# Learning what EthD family reductase asks of a nanobody

The target is an EthD family reductase from Bacteroidota, and the binder is a nanobody. Residues are numbered sequentially along each chain.

Target sequence: MIKVTILYPNGEGKTFDMDYYATKHIPMVKRLFGDDMKGATIDKGVAGGAPGAPVPYLAIGTLYFENIAAFQNGMKTYAQEIRADIPKFTNITPVVQISEVVE

Starting nanobody sequence: EVQLVESGGGLVQAGGSLRLSCAASGFTLSGIVVTWYRQAPGKEREWVAAISGSGRTYYADSVKGRFTISRDNSKNTVYLQMNSLKPEDTAVYYCNVKFFPEWFSGTDYWGQGTQVTVSS

Computed backbone of the complex, before any changes:
């Protein structure tokens, strides 16, 4: 199981439209990948790890795939469409990590 | 060719008002995040306001209640209405959009800026 984590860093002037992300962007990504995507979650930042600390990320999207090939093959086809949608909901450059889910 | 052109700047007395325009050519502003920044001489560029594709607005604390960002899709333009201007609002004002031509990288597009000068 492969996990793709998309982190949207907090910062001055950084904005994130959660309604668009949850109702338009992620549903589009799910539709594009179809059965190759095994799941998705959407998280809104609530607090940092220390009292009074700002959230480090305004939003986190998580995508699940059977293996890295499922993700990479889908991105070969859909990356341009997915990337063209990002300006519609944020001015944040995301940080992306691909991880193996350890049981 | 992707271009942003700011206009509407000028000299105004404290307490006055100006309306800045950010017009786009070569692409459509509707539905995308547009952000205003400003830069005073000798200072770093400072965020001012943003409008999301859905029309949500965001403001820096220093301008909240005085500035209003808005969008007119029929003119492919975003506006910054600046009221109750103060000398510390003096700066070159830039609009910005960000596109993502490469994975893991955003590319900022800036206009040339429009000068706002607020006299005391």

Everything said here about binding, structures and outcomes alike, is computed by structure prediction and not measured.

## 1. Phenylalanine 99 to glutamate, serine 105 to glycine

Q: The starting design is the current lead. Both residues sit in its third binding loop. Should I expect changing phenylalanine 99 to glutamate and serine 105 to glycine to boost binding?

A: No, expect a decline; the mutant is predicted to bind worse, and the lead stays. Phe99 of the binder lies against the target's Pro87, and glutamate keeps only a slight contact there. Position 105 grazes the target's Thr93 before and after. A likely reason is that a charged side chain is a poor partner for nonpolar proline, though the two changes came together and cannot be separated.

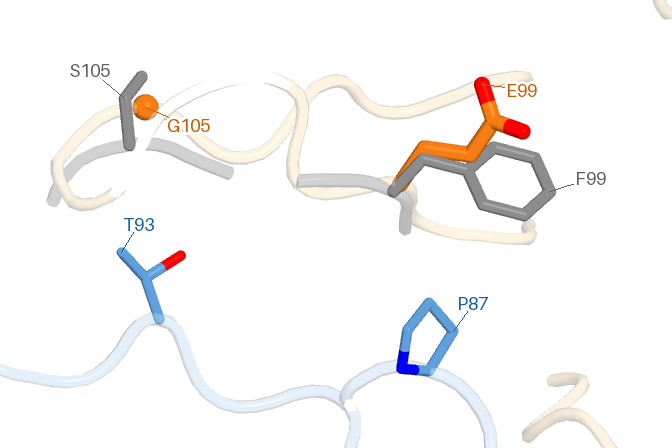
Phenylalanine 99 to glutamate and serine 105 to glycine, with the old side chains in gray, the new ones in orange and the target's Pro87 and Thr93 in blue. Throughout, dashed lines are the polar contacts of just the one model drawn; the text follows the consensus of the predictions, so the two can differ.

## 2. Isoleucine 32 to leucine

Q: Ile32 is in the binder's first loop, resting on the target's Pro87. True or false: changing isoleucine 32 to leucine strengthens binding to the target?

A: False; predicted binding is essentially unchanged, and the current lead stays. Leu32 still rests on Pro87. Nearby, the binder's Phe99 loses its own contact with that proline, with no visible cost in the prediction. The probable reason for the tie is that leucine and isoleucine are equally greasy and nearly the same size.

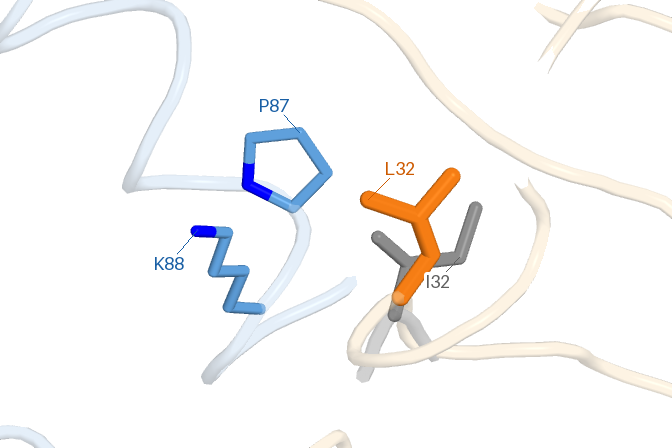
Isoleucine 32 to leucine, shown with the target's Pro87 and Lys88.

## 3. Valine 33 to arginine, glutamate 102 to aspartate

Q: Val33 is in the first loop and Glu102 in the third. Could you kindly advise me whether changing valine 33 to arginine and glutamate 102 to aspartate weakens or strengthens the grip of this binder on the target?

A: It weakens it, by a large margin in the prediction, so the lead is kept. In the lead, Val33 shares a backbone-to-backbone hydrogen bond with the target's Pro87 and nestles against Thr90 and Asn91, while Glu102 only brushes Arg83. The mutant has no reliably predicted placement, so its new contacts cannot be read. Arginine is far bulkier than valine and charged, which may be too much for a closely packed spot, but this pair alone does not show which change matters.

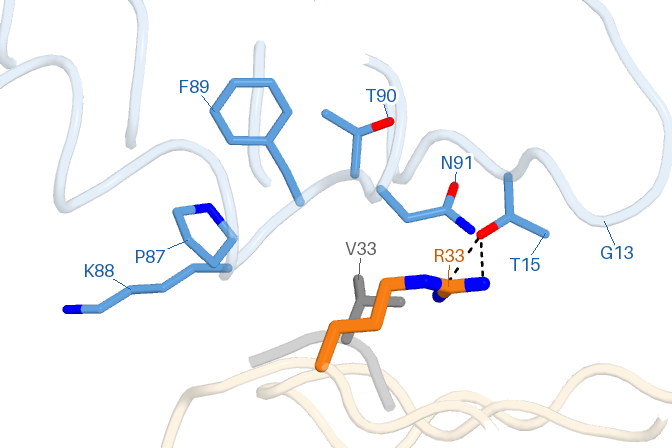
Valine 33 to arginine, shown with the target's Gly13, Thr15, Pro87, Lys88, Phe89, Thr90 and Asn91.

## 4. Serine 54 to threonine

Q: Ser54 is in the binder's second loop, hydrogen-bonded to the target's Asp17. I'm curious, and would appreciate your insight, about whether changing serine 54 to threonine leaves the target bound more firmly than the current lead does.

A: No, just as firmly, according to the prediction; the lead does not change. Thr54 keeps the hydrogen bond to Asp17. Both side chains carry a hydroxyl group, and threonine's extra methyl group seems to bring neither help nor harm.

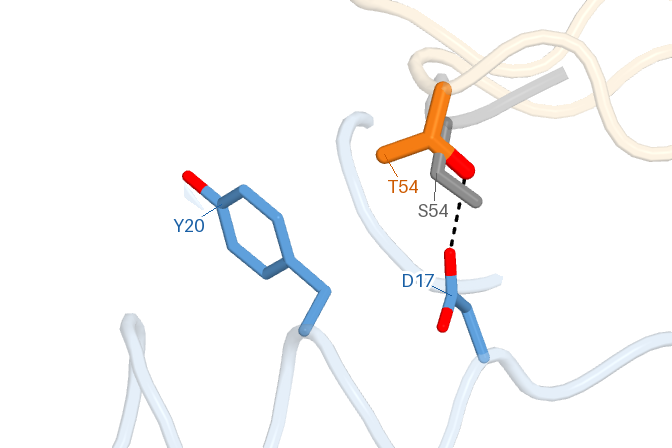
Serine 54 to threonine, shown with the target's Asp17 and Tyr20.

## 5. Alanine 50 to proline, phenylalanine 104 to tryptophan

Q: Ala50 belongs to the second loop and Phe104 to the third. Does changing alanine 50 to proline and phenylalanine 104 to tryptophan render the binder less effective at binding the target?

A: No, more effective, the prediction says, and this mutant becomes the current lead. Ala50 had only a light touch on the target's Thr15; Pro50 sits firmly against it. Phe104 lay on Val96, whereas Trp104 has just glancing contacts with Thr93, Pro94 and Val96. Elsewhere, the binder's Val33 reaches Thr15, Trp47 reaches Glu12, and the Tyr58 side chain forms a hydrogen bond to the backbone of Gly13. Tyr58 gives up Thr15 and Phe100 gives up Thr93. The gains cluster around the target's loop at residues 12 to 15, perhaps because proline offers more surface than alanine there, but the two changes share the credit.

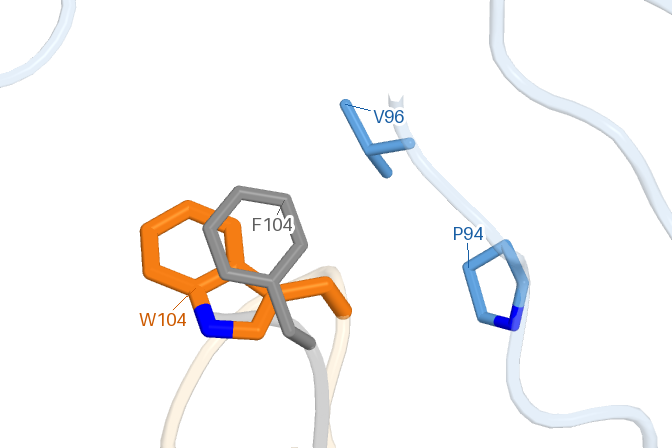
Phenylalanine 104 to tryptophan, shown with the target's Pro94 and Val96.

## 6. Serine 105 to aspartate

Q: Ser105, in the third loop, lightly meets the target's Thr93. Tell me whether the serine 105 to aspartate mutant gains or loses affinity for the target.

A: It loses affinity, and the predicted loss is large; the lead with Pro50 and Trp104 stands. Asp105 still only skims Thr93, and Phe100 regains contact with that threonine. The visible damage is further off: the binder's Tyr58 loses its hydrogen bonds to the backbone of Gly13 and Lys14 and its packing against Gly13. One possible reason is that a negative charge is costly to bury beside a neutral partner, though the local contacts do not show how this disturbs Tyr58.

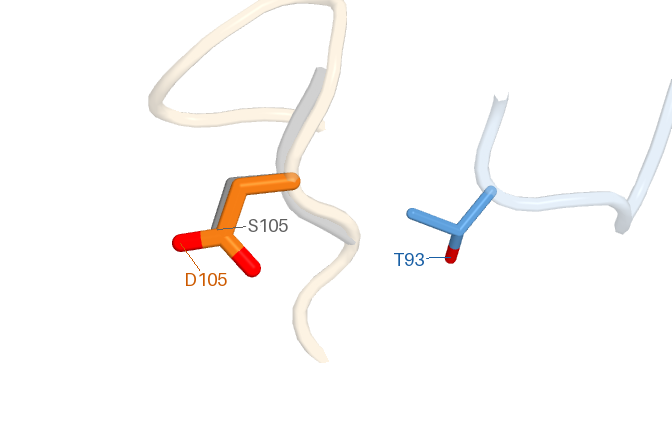
Serine 105 to aspartate, shown with the target's Thr93.

## 7. Isoleucine 32 to glycine

Q: In the current lead, Ile32 of the first loop covers both Pro87 and Lys88 of the target. Should I expect changing isoleucine 32 to glycine to boost binding?

A: No, expect a decline, and a steep one by prediction; the lead is unchanged. The mutant's placement on the target is too uncertain to list contacts for Gly32. Glycine has no side chain, so the greasy surface that isoleucine lays over Pro87 and Lys88 is simply absent. That probably explains the difference from leucine, which kept such a surface.

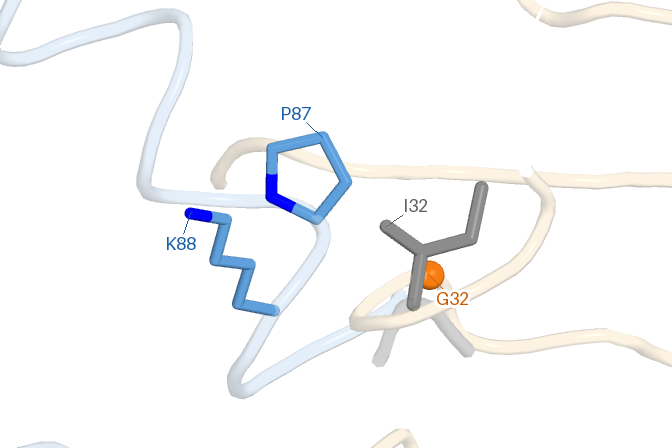
Isoleucine 32 to glycine, with the mutant laid onto the earlier design's pose beside the target's Pro87 and Lys88.

## 8. Phenylalanine 100 to leucine, proline 101 to tryptophan

Q: These neighbors sit in the third loop, and the backbone of each forms a hydrogen bond to the target's Arg83. True or false: changing phenylalanine 100 to leucine and proline 101 to tryptophan strengthens binding to the target?

A: False; binding is predicted to get much weaker, and the lead stays. Phe100 also fills a greasy patch made by the target's Ile86, Pro87, Ile92 and Pro94. The mutant has no dependable pose, so the fate of these contacts is unknown. Leucine is smaller than phenylalanine and lacks its ring, while tryptophan is much bulkier than proline; either mismatch could be to blame, and the pair does not say which.

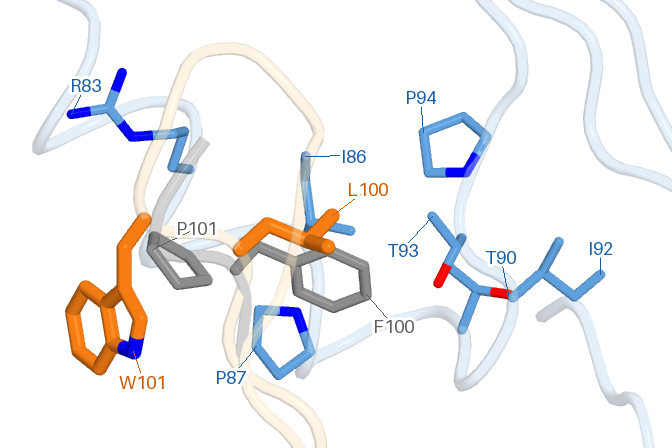
Phenylalanine 100 to leucine and proline 101 to tryptophan, shown with the target's Arg83, Ile86, Pro87, Thr90, Ile92, Thr93 and Pro94.

## 9. Glutamate 102 to lysine

Q: Glu102, in the third loop, lightly meets the target's Arg83. Could you kindly advise me whether changing glutamate 102 to lysine weakens or strengthens the grip of this binder on the target?

A: It weakens it, in the model's estimate, and the lead is retained. Lys102 has the same light contact with Arg83, but the binder's Gly106 loses its backbone hydrogen bond to Thr93. The likely reason is charge: glutamate is negative and suits a positive arginine, whereas lysine is positive and repels it.

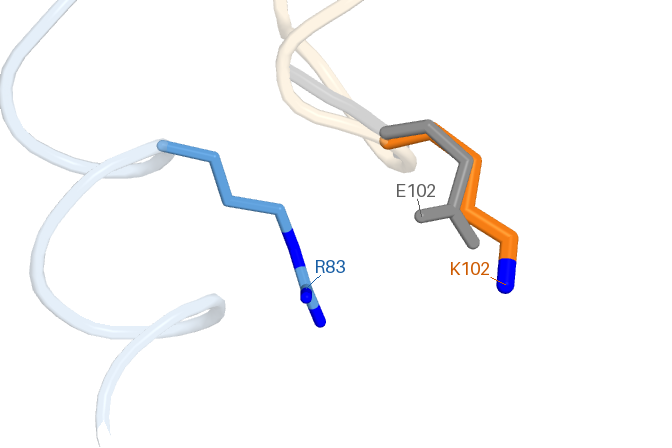
Glutamate 102 to lysine, shown with the target's Arg83.

## 10. Glycine 31 to tyrosine

Q: Gly31 is in the first loop, just grazing the target's Pro87 and Lys88. I'm curious, and would appreciate your insight, about whether changing glycine 31 to tyrosine leaves the target bound more firmly than the current lead does.

A: No, just as firmly, as far as the prediction can tell, so the lead stays. Despite its much larger side chain, Tyr31 makes the same slight contacts. The backbone hydrogen bond from Phe100 to the target's Arg83 disappears, yet the ranking hardly moves. Tyrosine's ring probably points to little that it can use here.

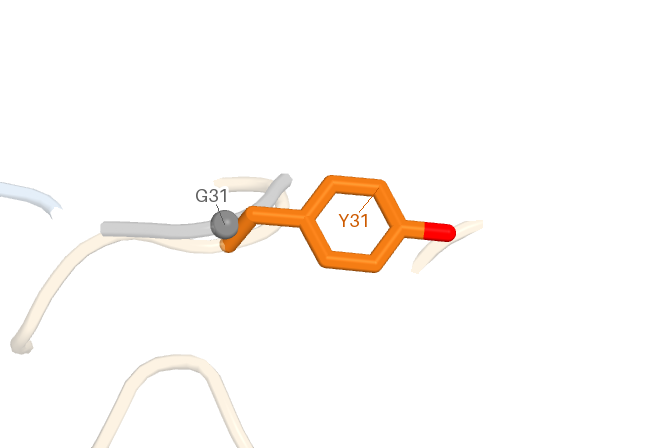
Glycine 31 to tyrosine, with no target residue close enough to be drawn.

## 11. Glycine 53 to leucine, tyrosine 58 to phenylalanine

Q: Gly53 is in the second loop, near the target's Lys88, and Tyr58 lies further along, over the target's Gly13 and Lys14. Does changing glycine 53 to leucine and tyrosine 58 to phenylalanine render the binder less effective at binding the target?

A: Yes, less effective by prediction, and the lead remains. Leu53 finds a new partner in the target's Tyr20. Phe58 still covers Gly13 and Lys14 and adds Thr15, but the side-chain hydrogen bonds to the backbone of Gly13 and Lys14 are gone. Phenylalanine lacks tyrosine's hydroxyl group and cannot form them, which may well outweigh the added packing. Leu53 could also contribute to the decline.

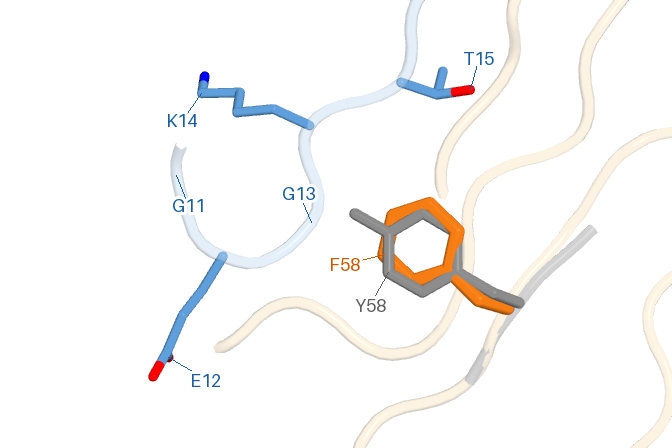
Tyrosine 58 to phenylalanine, shown with the target's Gly11, Glu12, Gly13, Lys14 and Thr15.

## 12. Serine 52 to aspartate

Q: Ser52, in the second loop, has no steady contact with the target. Tell me whether the serine 52 to aspartate mutant gains or loses affinity for the target.

A: It gains affinity, the prediction suggests, and it becomes the current lead, adding Asp52 to Pro50 and Trp104. The contacts do not explain this. The one new neighbor is the target's Asp17, which carries the same negative charge, and that alone should be unfavorable. The benefit must come from something the contacts leave out.

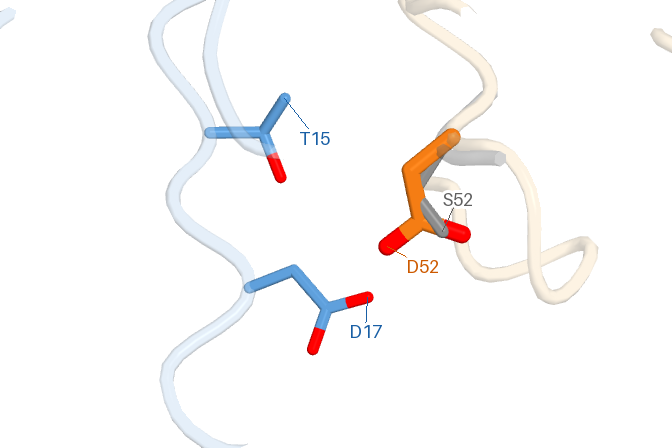
Serine 52 to aspartate, shown with the target's Thr15 and Asp17.

## 13. Phenylalanine 100 to methionine

Q: This change tests Phe100 of the third loop by itself. Should I expect changing phenylalanine 100 to methionine to boost binding?

A: No, expect a decline, again a large one by prediction; the lead holds. Met100 keeps the backbone hydrogen bond to the target's Arg83 and the contacts with Ile86 and Pro94, and it touches Arg83 as well, but it loses Pro87 and Ile92. Around it, Trp103 leaves Val4 and Ile6, and Gly106 loses its hydrogen bond to Thr93, while Lys98 gains one to that residue. Methionine is greasy but has no ring, so the patch probably favors a broad, rigid aromatic side chain.

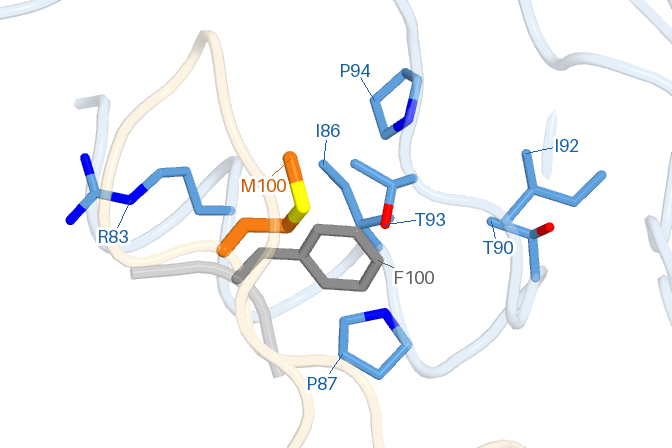
Phenylalanine 100 to methionine, shown with the target's Arg83, Ile86, Pro87, Thr90, Ile92, Thr93 and Pro94.

## 14. Glycine 31 to proline

Q: Gly31 of the first loop comes up again. True or false: changing glycine 31 to proline strengthens binding to the target?

A: False; binding is essentially unchanged in the prediction, and the lead stays. Pro31 settles against the target's Lys88, where glycine had only a faint contact, while Trp103 in the third loop loses Val4. One small gain and one small loss may cancel out. Like tyrosine before it, proline is tolerated here without benefit.

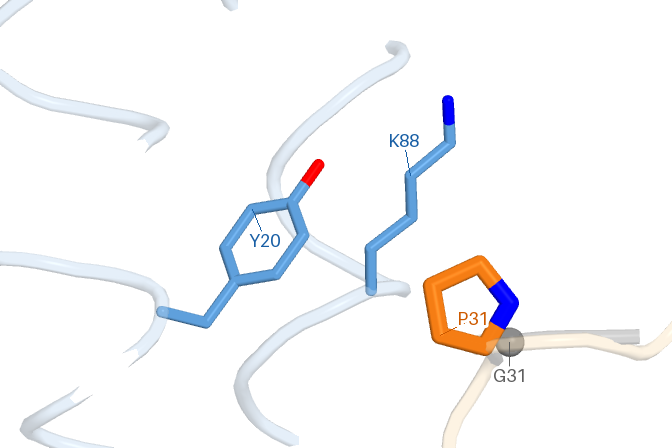
Glycine 31 to proline, shown with the target's Tyr20 and Lys88.

## 15. Isoleucine 32 to glutamate

Q: Ile32 of the first loop still rests on the target's Pro87. Could you kindly advise me whether changing isoleucine 32 to glutamate weakens or strengthens the grip of this binder on the target?

A: It weakens it, with a large predicted drop, so the lead is kept. The mutant is not placed with any certainty, and contacts for Glu32 cannot be given. Lys88 is nearby and positive, but that does not rescue the mutant. The probable reason is that a charged side chain gives up the greasy contact with Pro87 that isoleucine and leucine both provide.

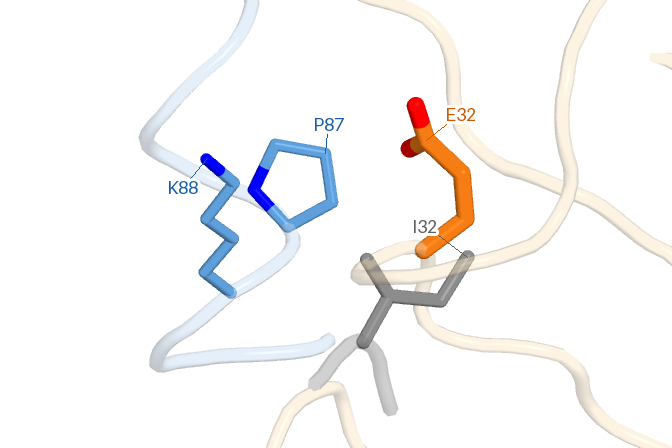
Isoleucine 32 to glutamate, shown with the target's Pro87 and Lys88.

## 16. Valine 33 to alanine, tryptophan 103 to glutamate

Q: Val33 is in the first loop and Trp103 in the third. I'm curious, and would appreciate your insight, about whether changing valine 33 to alanine and tryptophan 103 to glutamate leaves the target bound more firmly than the current lead does.

A: No, much less firmly, by prediction, and the lead stays. Val33 touches the target's Thr15, Thr90 and Asn91 and pairs backbone to backbone with Pro87. Trp103 spreads over Val4, Ile6, Phe71, Met75, Arg83 and Val96. The mutant's pose is unreliable, so nothing can be said of the replacements' contacts. Glutamate is charged and ill suited to so many greasy neighbors, and alanine is smaller than valine; the two effects cannot be told apart.

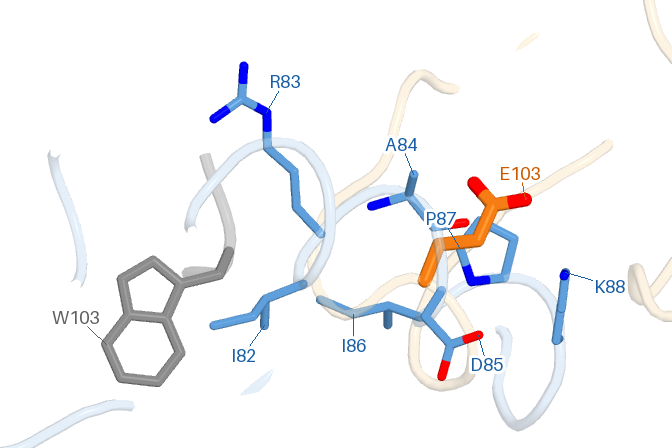
Tryptophan 103 to glutamate, with the mutant laid onto the earlier design's pose beside the target's Ile82, Arg83, Ala84, Asp85, Ile86, Pro87 and Lys88.

## 17. Glycine 106 to leucine

Q: Gly106, near the end of the third loop, forms a backbone hydrogen bond to the target's Thr93. Does changing glycine 106 to leucine render the binder less effective at binding the target?

A: Yes, far less effective in the prediction; the lead is unchanged. No trustworthy pose emerges, so whether the hydrogen bond survives is unknown. Glycine has no side chain, and leucine's bulk probably does not fit where the loop runs close to the target.

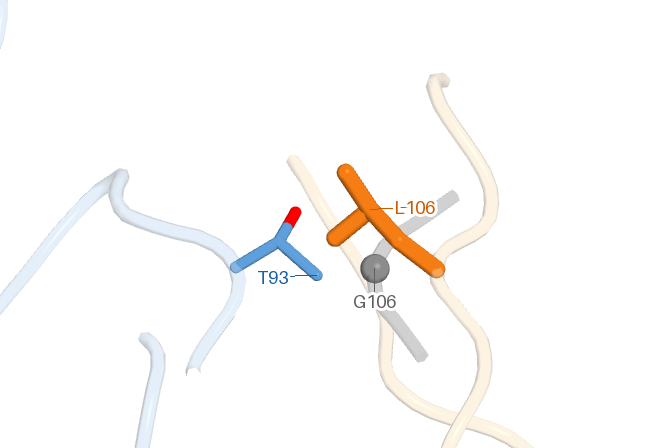
Glycine 106 to leucine, shown with the target's Thr93.

## 18. Tryptophan 103 to serine

Q: Trp103 of the third loop has the broad set of contacts described two mutants ago. Tell me whether the tryptophan 103 to serine mutant gains or loses affinity for the target.

A: It gains affinity, according to the prediction, and becomes the current lead, now with Pro50, Asp52, Ser103 and Trp104. Ser103 merely grazes the target's Arg83, so a great deal of direct contact is lost, along with Phe100's contact with Ile92 and Gly106's hydrogen bond to Thr93. In return, Trp104 reaches Met75, Phe100 reaches Arg83, and Lys98 forms a hydrogen bond to Thr93. Perhaps the small serine makes room for its neighbors, Trp104 above all, to settle better.

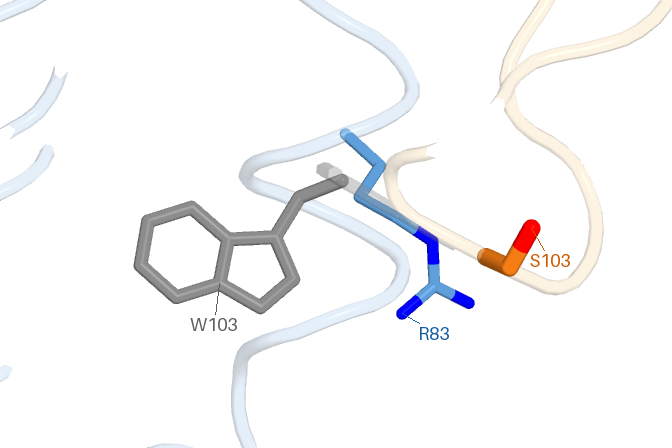
Tryptophan 103 to serine, with the old binder laid onto the new pose beside the target's Arg83.

## 19. Glutamate 102 to aspartate

Q: Glu102, in the third loop, is changed here by itself. Should I expect changing glutamate 102 to aspartate to boost binding?

A: No, expect no change; the prediction puts the mutant level with the lead, which stays. Asp102 has the same faint contact with the target's Arg83. Both side chains are negative, which probably matters more here than the small difference in length. The tie also hints that Arg33 was the heavier burden when these positions changed together, although the lead has altered since.

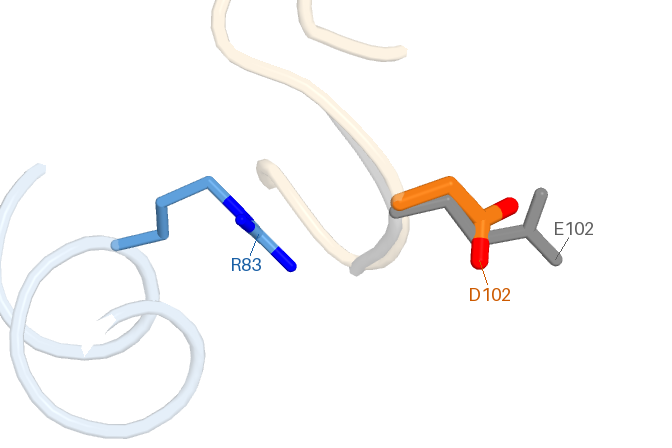
Glutamate 102 to aspartate, shown with the target's Arg83.

## The overall best design

The best design overall is the lead set by serine 103. It differs from the start by proline 50, aspartate 52, serine 103 and tryptophan 104, and is predicted to bind far better than the starting nanobody.

Final nanobody sequence: EVQLVESGGGLVQAGGSLRLSCAASGFTLSGIVVTWYRQAPGKEREWVAPIDGSGRTYYADSVKGRFTISRDNSKNTVYLQMNSLKPEDTAVYYCNVKFFPESWSGTDYWGQGTQVTVSS

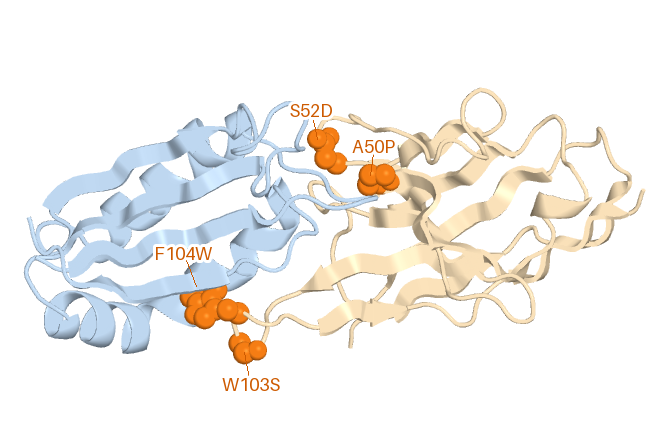
The whole final complex, with the target in pale blue, the binder in pale orange and the side chains that differ from the start as orange spheres.

## What this target wants from a binder

The predictions favor a greasy first loop against the target's Pro87. Position 32 needs isoleucine or leucine; glycine and glutamate both do badly. Valine is the best choice seen at 33, though arginine and alanine were tried there only alongside other changes. Position 31 is tolerant.

In the second loop, proline 50 lies on Thr15, but its benefit was never separated from that of tryptophan 104. Aspartate 52 helps for reasons the contacts do not reveal. Serine and threonine serve equally at 54. Tyrosine 58 looks worth keeping for its hydrogen bonds to the backbone of Gly13 and Lys14.

The third loop carries much of the interface. Position 100 wants phenylalanine, set among Arg83, Ile86, Pro87, Thr93 and Pro94. Position 102 wants a negative side chain facing Arg83. Small serine at 103 is favored beside a broad tryptophan at 104, which in the final model covers Met75, Ile82, Arg83, Ile86 and Val96. Serine suits 105, and glycine suits 106.

The predictions advise against charge at position 32, a positive charge at 102, a negative one at 105, and bulk at 106. They also caution that more contact is not always better: trading tryptophan 103 for serine removed many contacts and still improved the predicted binding.